An arginine on a loop, long and positively charged, stood out from this site on the archaeal CRISPR-associated endoribonuclease Cas2, with asparagines and helical hydrophobic residues nearby. The binder was a 118-residue nanobody. All structures and binding outcomes here came from a model's predictions, and none was measured.

Target sequence: MIKLYVVLAYDVQFNRTNIFKTFCRQYLTWVQNSVFEGELKPTQFTILKDTLEDMIIEGENVRIWAIEDKKMLQLTCIGDSTPEKSNFI

Starting nanobody: EVQLQASGGGLVQPGGSLRLSCAASGIISGLLQMSWYRQAPGKQREVVATIDSGGDLYYQDSVEGRFTISRDMAKNTVYLQMNSLKPEDTAVYFCNAEIMRRKTVPYWGQGTQVTVSS

This is the structural model for those sequences.
């Protein structure tokens, strides 16, 4: 089955970040700030998108990047520490 | 429908304490989080503290360390314990619940006045 590699970032009200983090963590791995990544089946991706659309309120947004071939992405980490797992929750 | 009943406000001297209560009744399935907001005269309503359905907490910087939000699951009630009160905390306090129906729907209780004055 073909999976999607997904990168997701949300910009929501500060008091609402925990409900988004709790939901996104069910599908994806936390990277940093409000950024998540991981592999999803197409059905999981549809549920993710539909639920997030229902969760956001005026002035909030979510950006989602999805690609079928993960090899097309190049990760570069710049800073004094290298992410070893890419999930910090 | 969901109804929120806020109580516990009053007049207190600086440094004093108050405990606000917000009882939720009605159909609360789909509850995402509950919050306390406040609005001082001439100012915009602002969030003070939030507790989500999983128990995770948020506090506005100006109240962190002085206020504590908590929940009694059996009574469907959230509390705001307000310690070390300052004149700047004077406001009408409102209880809010966000519930997932078809989309996120906010519900508001009536305000309860908190006055911190010498």
């Amino acid at each position: 089955m073909i999976k999607l590699y997904v990168v997701l970032a949300y910009d929501v009200q500060f008091n609402r970040t925990n409900i988004f983090k709790t939901f996104c963590r069910q599908y994806l791995t936390w990277v940093q700030n409000s950024v998540f990544e991981g592999e999803l089946k197409p059905t999981q991706f549809t549920i993710l998108k539909d639920t997030l659309e229902d969760m956001i309120i005026e002035g909030e947004n979510v950006r989602i990047w999805a690609i079928e071939d993960k090899k097309m992405l190049q990760l570069t980490c710049i800073g004094d520490s290298t992410p070893e797992k890419s999930n910090f929750i | 429908e969901v109804q929120l009943q806020a109580s516990g406000g009053g007049l207190v001297q600086p440094g004093g304490s108050l405990r606000l209560s917000c009882a939720a009744s009605g159909i609360i399935s789909g509850l995402l989080q509950m919050s306390w907001y406040r609005q001082a005269p001439g100012k915009q309503r602002e969030v003070v503290a939030t507790i989500d359905s999983g128990g995770d907490l948020y506090y506005q910087d100006s109240v962190e360390g002085r206020f504590t939000i908590s929940r009694d699951m059996a009574k469907n009630t959230v509390y705001l314990q307000m310690n070390s009160l300052k004149p700047e905390d004077t406001a009408v306090y409102f209880c809010n619940a966000e519930i997932m129906r078809r989309k996120t729907v906010p519900y508001w209780g009536q305000g309860t006045q908190v006055t911190v004055s010498s």

Numbering runs sequentially along each chain, without an antibody scheme. The arginine was target R16, in a loop with Q13, F14 and N15, while N18, I19, D54 and M55 lay in helices. Each candidate was built on the incumbent, the best design so far, and its mutations were kept only if it beat that design. Mutated positions are always the binder's, and the residues they touched are the target's.

Candidate 1 changed Q to L at position 33, E to Q at 98 and M to W at 100. Q33 had rested on R16, E98 had formed a salt bridge with R16, and M100 had lain against D54 and M55. Predicted affinity was essentially unchanged, so the incumbent stayed. L33 touched I19, Q98 hydrogen-bonded to R16, and W100 covered the same residues as the methionine. The site apparently tolerated a neutral partner for its arginine.

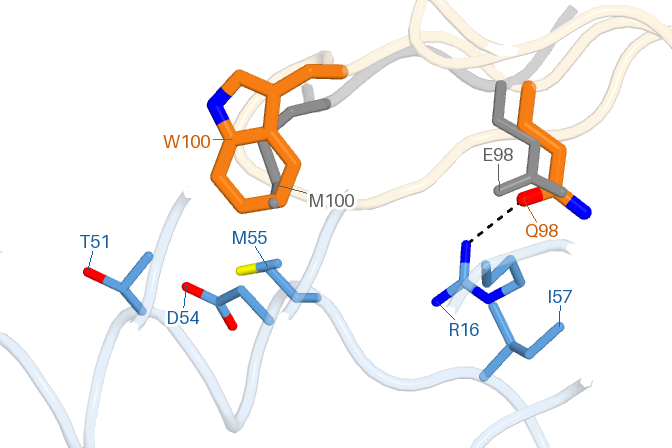
M to W at 100 and E to Q at 98 near target R16, D54 and M55, with old side chains gray, new ones orange and target residues blue. Each close-up shows one of several predicted models, with close polar atoms joined by dashes; the description keeps to bonds found in a majority of the models.

Candidate 2 changed E to L at position 98, the partner of R16, and T to Q at 104, which had hydrogen-bonded to the backbone of D54 and M55 and touched I57. It was predicted to bind far worse, and the model could not place it reliably. Leucine cannot hydrogen-bond to arginine, and a long glutamine may have disturbed the close backbone pairing.

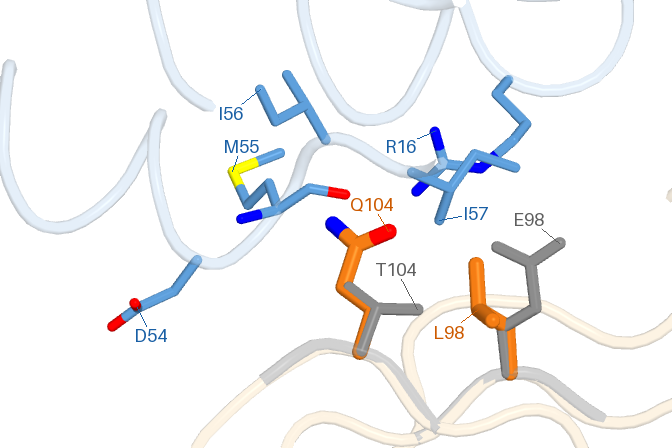
T to Q at 104 and E to L at 98, overlaid on the incumbent's pose near target R16, D54, M55 and I57.

Candidate 3 combined L to F at position 32, T to V at 50, D to H at 52 and D to Q at 56. L32 and D52 had contacted I19, T50 had hydrogen-bonded to N15, and D56 had touched N18. The set was computed to be very unfavorable, with no dependable binding mode. Valine has threonine's shape without its hydroxyl, so losing the N15 bond was one plausible cause.

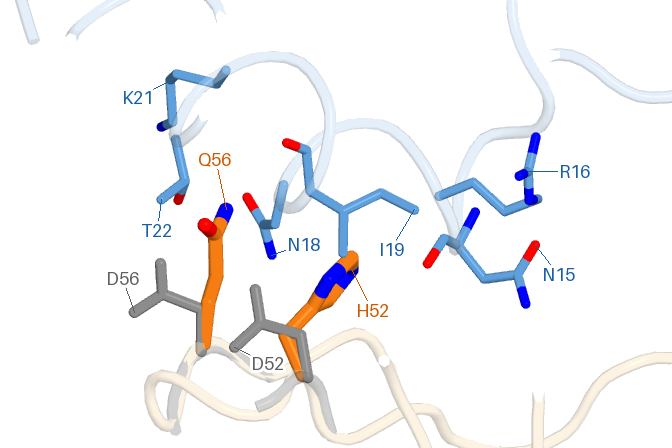
D to H at 52 and D to Q at 56, overlaid on the incumbent's pose near target N15, N18 and I19.

In candidate 4, L became E at position 32, beside I19; E became D at 98, opposite R16; and K became R at 103, which had grazed E53 and D54. A much weaker binder was expected, and its placement was uncertain. Aspartate keeps the charge but may have fallen short of R16, while glutamate was a poor match for greasy I19.

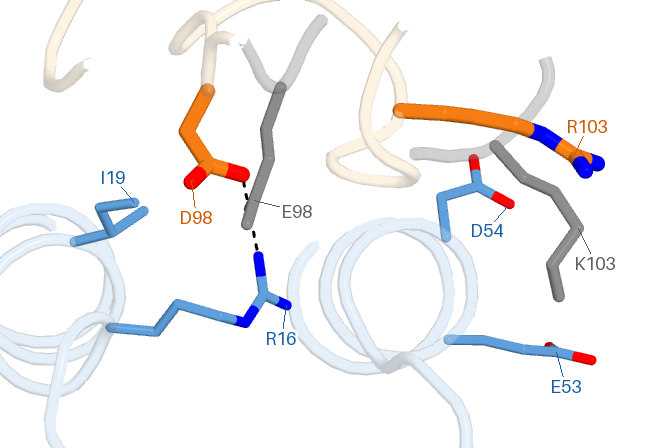
E to D at 98 and K to R at 103, with target R16, E53 and D54.

Candidate 5 changed D to N at position 56, against N18, along with E to Q at 98, facing R16, and M to W at 100, over D54 and M55. This was expected to reduce affinity sharply. No trustworthy complex emerged to explain it. Candidate 1 had tolerated the latter two mutations, so their effect seemed to depend on what accompanied them.

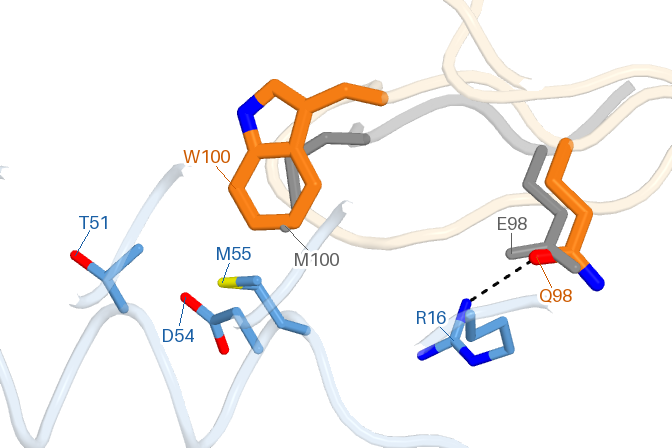
M to W at 100 and E to Q at 98, with target R16, T51, D54 and M55.

Candidate 6 changed Q to N at position 33 and E to W at 98, both contacts of R16, plus T to Y at 50 and Y to T at 58. T50 had bonded to N15, and Y58 had lain on F14 and N15. Binding was predicted to be far worse, without a settled pose. Two large rings may have crowded the target loop just as another was withdrawn from it.

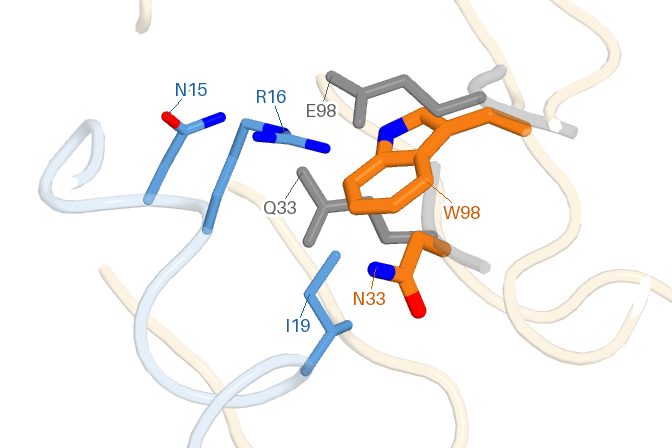
E to W at 98 and Q to N at 33, overlaid on the incumbent's pose near target N15, R16 and I19.

Candidate 7 changed L to F at position 32 and D to V at 52, both touching I19, and M to N at 100, on D54 and M55. The combination was computed to be strongly unfavorable and could not be positioned with confidence. A short polar asparagine probably covered M55 poorly, though either other mutation could have contributed.

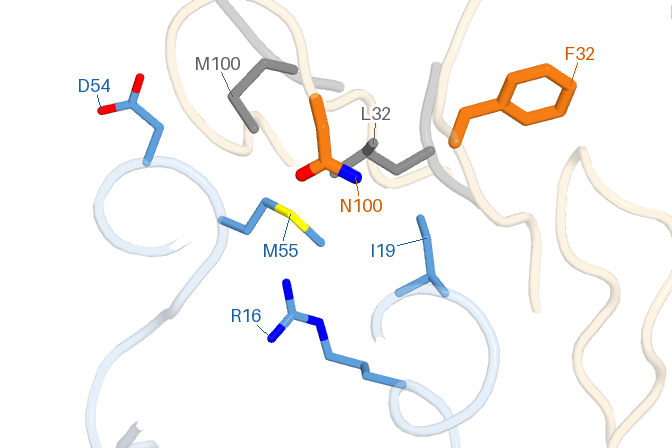
M to N at 100 and L to F at 32, with target I19, D54 and M55.

Candidate 8 changed Q to L at position 33, Y to W at 59 and K to R at 103. Q33 had leaned on R16, Y59 had lacked a lasting contact, and K103 had skimmed E53 and D54. It was predicted to bind better and became the incumbent. R103 settled against D54, while L33 only brushed N15, R16 and I19, and W59 brushed F14. Binder V47 shifted from N15 to F14, and binder D56 and Y58 gained hydrogen bonds to N18. Arginine's broad cationic tip plausibly suited the acidic patch, but no mutation was tested alone.

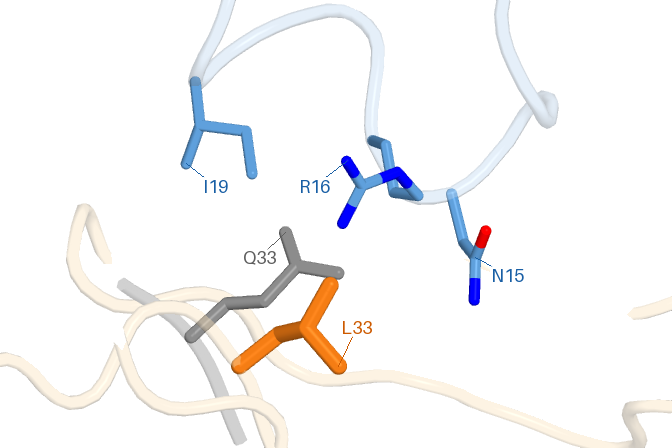
Q to L at 33, with target N15, R16 and I19.

Candidate 9 changed D to N at position 56, then hydrogen-bonded to N18, and E to Q at 98, still salt-bridged to R16. The pair was expected to enhance affinity and was carried forward. N56 touched N18 without the hydrogen bond, and Q98 hydrogen-bonded to R16. These contacts did not explain the gain, although amides cost less than carboxylates to remove from water. Both mutations had been in candidate 5, so context evidently mattered.

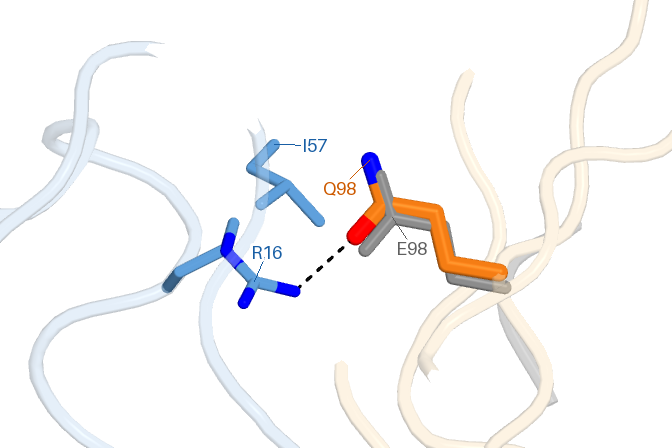
E to Q at 98, with target R16 and I57.

Candidate 10 changed L to I at position 32, T to L at 50 and Q to Y at 98, the contacts of I19, N15 and R16 respectively. It was expected to be a far weaker binder, with no reliable fit. Leucine could not supply the bond to N15, and tyrosine may have been too bulky beside R16.

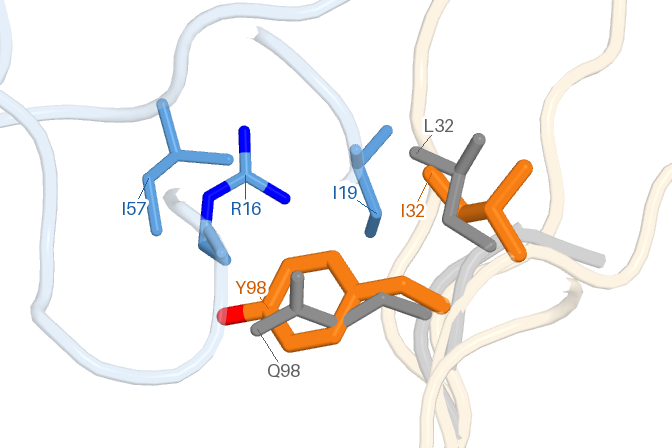
Q to Y at 98 and L to I at 32, overlaid on the incumbent's pose near target R16 and I19.

Candidate 11 changed L to A at position 32, T to L at 50, Y to L at 58 and R to K at 102. L32 had touched I19, T50 had bonded to N15, and R102 had scarcely reached D54. Y58 had spanned F14, N15 and N18, hydrogen-bonding to the last. A large drop in affinity was predicted, and the pose was unresolved. The two new leucines presumably left the target's asparagines short of polar partners.

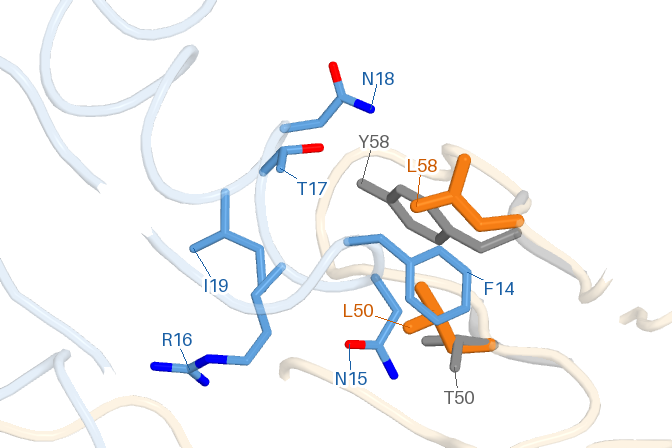
Y to L at 58 and T to L at 50, overlaid on the incumbent's pose near target F14, N15 and N18.

In candidate 12, L became F at position 32 and D became Y at 52, both beside I19, and T became V at 50, the partner of N15. These mutations were computed to be highly unfavorable, yielding no convincing complex. As in candidate 3, added rings and a missing hydroxyl came together, so their effects could not be separated.

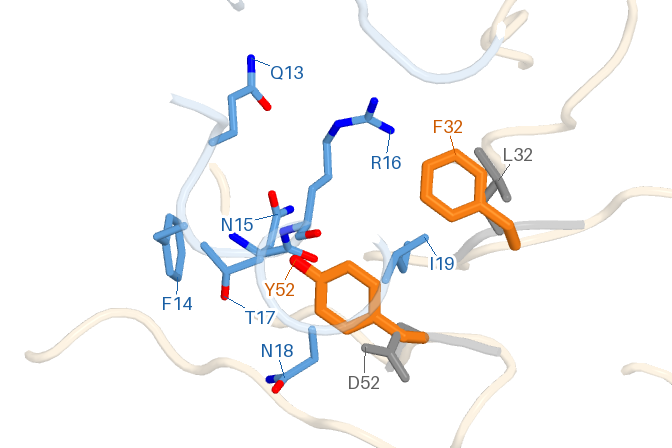
D to Y at 52 and L to F at 32, overlaid on the incumbent's pose near target N15, N18 and I19.

Candidate 13 changed L to R at position 32, on I19; N to V at 56, on N18; and R to L at 103, which by then formed a salt bridge with E53 and bonded to its backbone. It was predicted to bind much worse, in no definite orientation. Putting charge beside a hydrophobic residue and hydrocarbon beside an acid likely mismatched both patches.

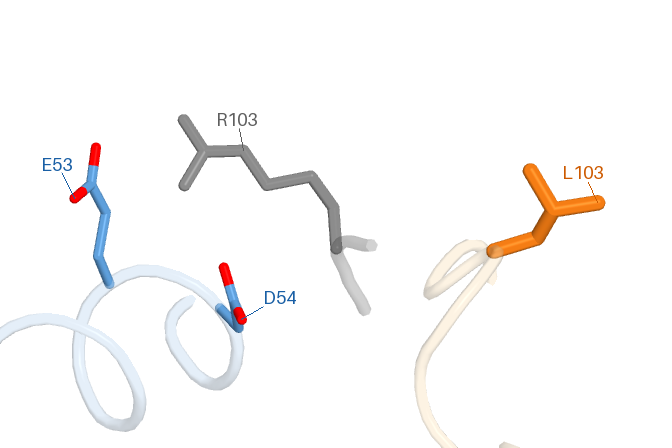
R to L at 103, overlaid on the incumbent's pose near target E53 and D54.

Candidate 14 changed I to V at position 99 and P to Q at 106, two CDR3 residues without persistent target contacts. The pair was computed to be about neutral and was not kept. Neither new side chain engaged the target, which probably explained the indifference.

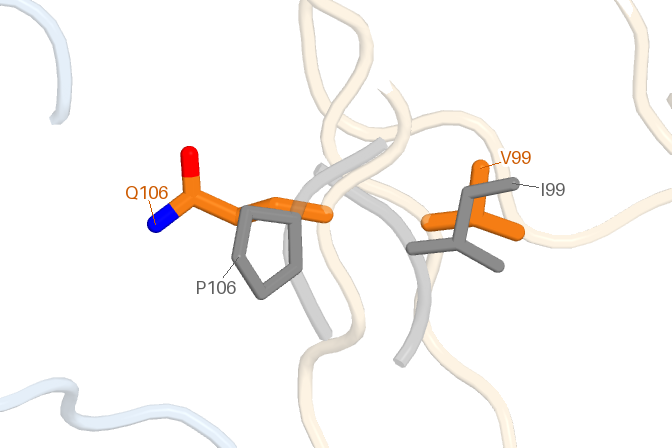
P to Q at 106 and I to V at 99, with no target residue near enough to draw.

Candidate 15 changed T to N at position 50, Y to L at 58 and R to N at 103, which had engaged N15, the F14 to N18 stretch and E53 respectively. Affinity was expected to fall steeply, and the placement was unreliable. Polarity alone may not have sufficed at 50, but the ring at 58 and the charge at 103 were lost too.

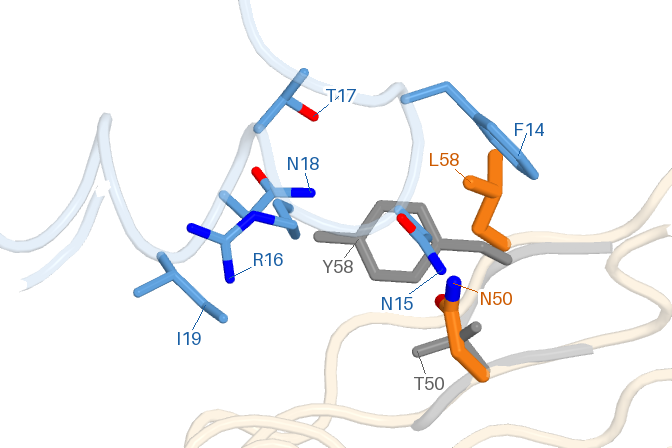
Y to L at 58 and T to N at 50, overlaid on the incumbent's pose near target F14, N15 and N18.

Candidate 16 changed Y to S at position 58, over F14, N15 and N18, and Q to G at 98, bonded to R16. A far weaker binder was predicted, with no credible pose. Serine retains a hydroxyl but probably lacked tyrosine's reach and surface, and glycine offered R16 no side chain.

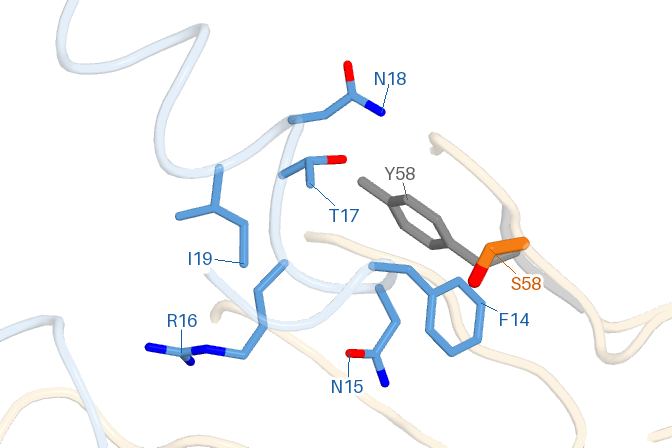
Y to S at 58, overlaid on the incumbent's pose near target F14, N15 and N18.

Candidate 17 changed T to S at position 50, I to V at 99, M to W at 100 and P to Q at 106. T50 had bonded to N15, M100 had covered D54 and M55, and the other two had made no regular contact. It was predicted to bind better and became the incumbent. S50 and W100 preserved their predecessors' contacts, and Q106 grazed I57. Binder L33 moved from R16 to N15, binder S35 and Y37 gained hydrogen bonds to N15 and Q13, and binder L32 and D52 left I19. Given candidate 14, positions 50 and 100 were the likelier contributors. Serine may have let N15 sit deeper, while tryptophan offered the helix a broader face.

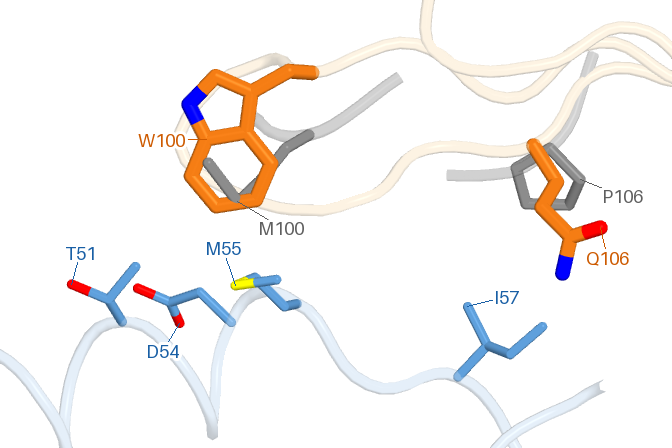
M to W at 100 and P to Q at 106, with target T51, D54, M55 and I57.

Candidate 18 changed L to W at position 33, against N15; W to V at 100, on D54 and M55; and R to N at 103, on D54. This was expected to reduce affinity greatly, and the complex was poorly defined. Tryptophan may have crowded N15 while the shorter side chains lost their hold on the helix.

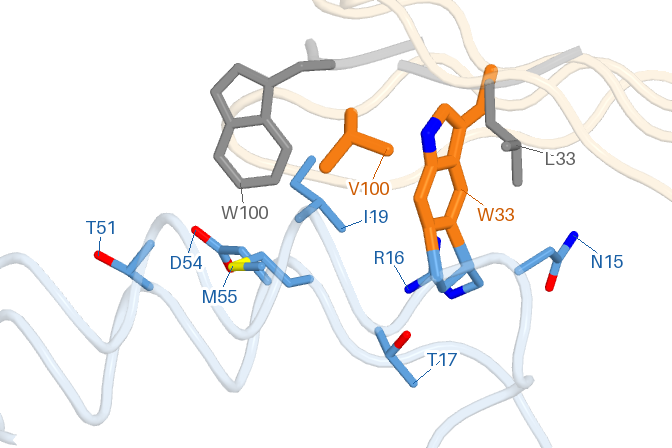
W to V at 100 and L to W at 33, with target N15, R16, D54 and M55.

Candidate 19 changed D to H at position 52 and R to G at 102, which had only glanced off N18 and D54 respectively. It was predicted to bind worse. H52 bonded to the N15 backbone and touched I19, G102 stayed marginal, and binder V47 gained contact with N15, but binder Y58 lost a hydrogen bond to N18. That loss, or a more flexible CDR3, may have outweighed the additions.

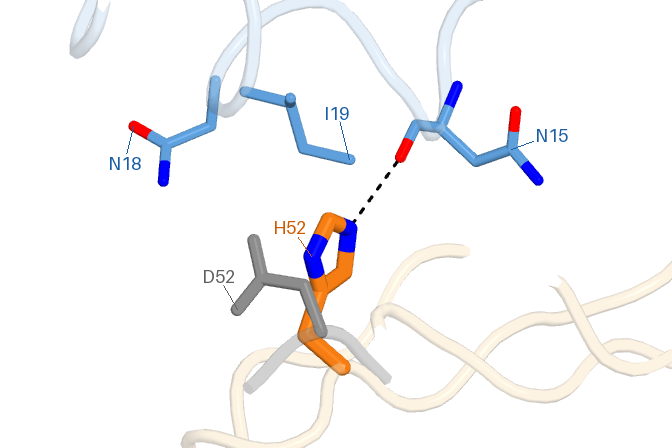
D to H at 52, with target N15, N18 and I19.

Candidate 17 was therefore the overall best, carrying L33, S50, N56, W59, Q98, V99, W100, R103 and Q106. It was predicted to bind far better than the start, with moderate confidence in its interface.

Final nanobody: EVQLQASGGGLVQPGGSLRLSCAASGIISGLLLMSWYRQAPGKQREVVASIDSGGNLYWQDSVEGRFTISRDMAKNTVYLQMNSLKPEDTAVYFCNAQVWRRRTVQYWGQGTQVTVSS

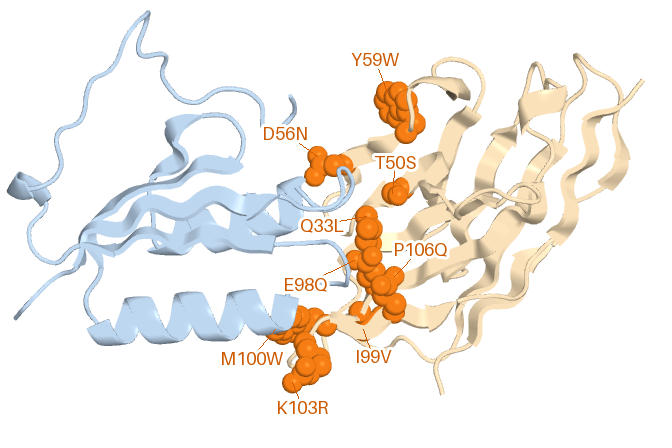
The whole final complex, with the target pale blue, the binder pale orange and side chains differing from the start as orange spheres.

The predictions favored a binder that met the target loop with well-fitted polar groups. Target N15 was best served by a small hydroxyl side chain at binder position 50, supported by S35 and L33. Target R16 suited glutamine or glutamate at 98, and tyrosine at 58 both covered target F14 and bonded to target N18. Binder Y37 and V47 added framework contacts with target Q13 and F14. On the helix bearing target D54 and M55, the predictions favored a large hydrophobic residue at 100, arginine at 103 and retention of the backbone pairing made by T104.

They disfavored designs that removed the small hydroxyl at 50, shrank 58 or 100, put a short, hydrocarbon or aromatic residue at 98, or dropped the positive charge at 103. Every candidate replacing binder L32 also fared poorly, although its contact with target I19 was absent from the final design. Since mutations always came in groups, these preferences remained inferences about combinations.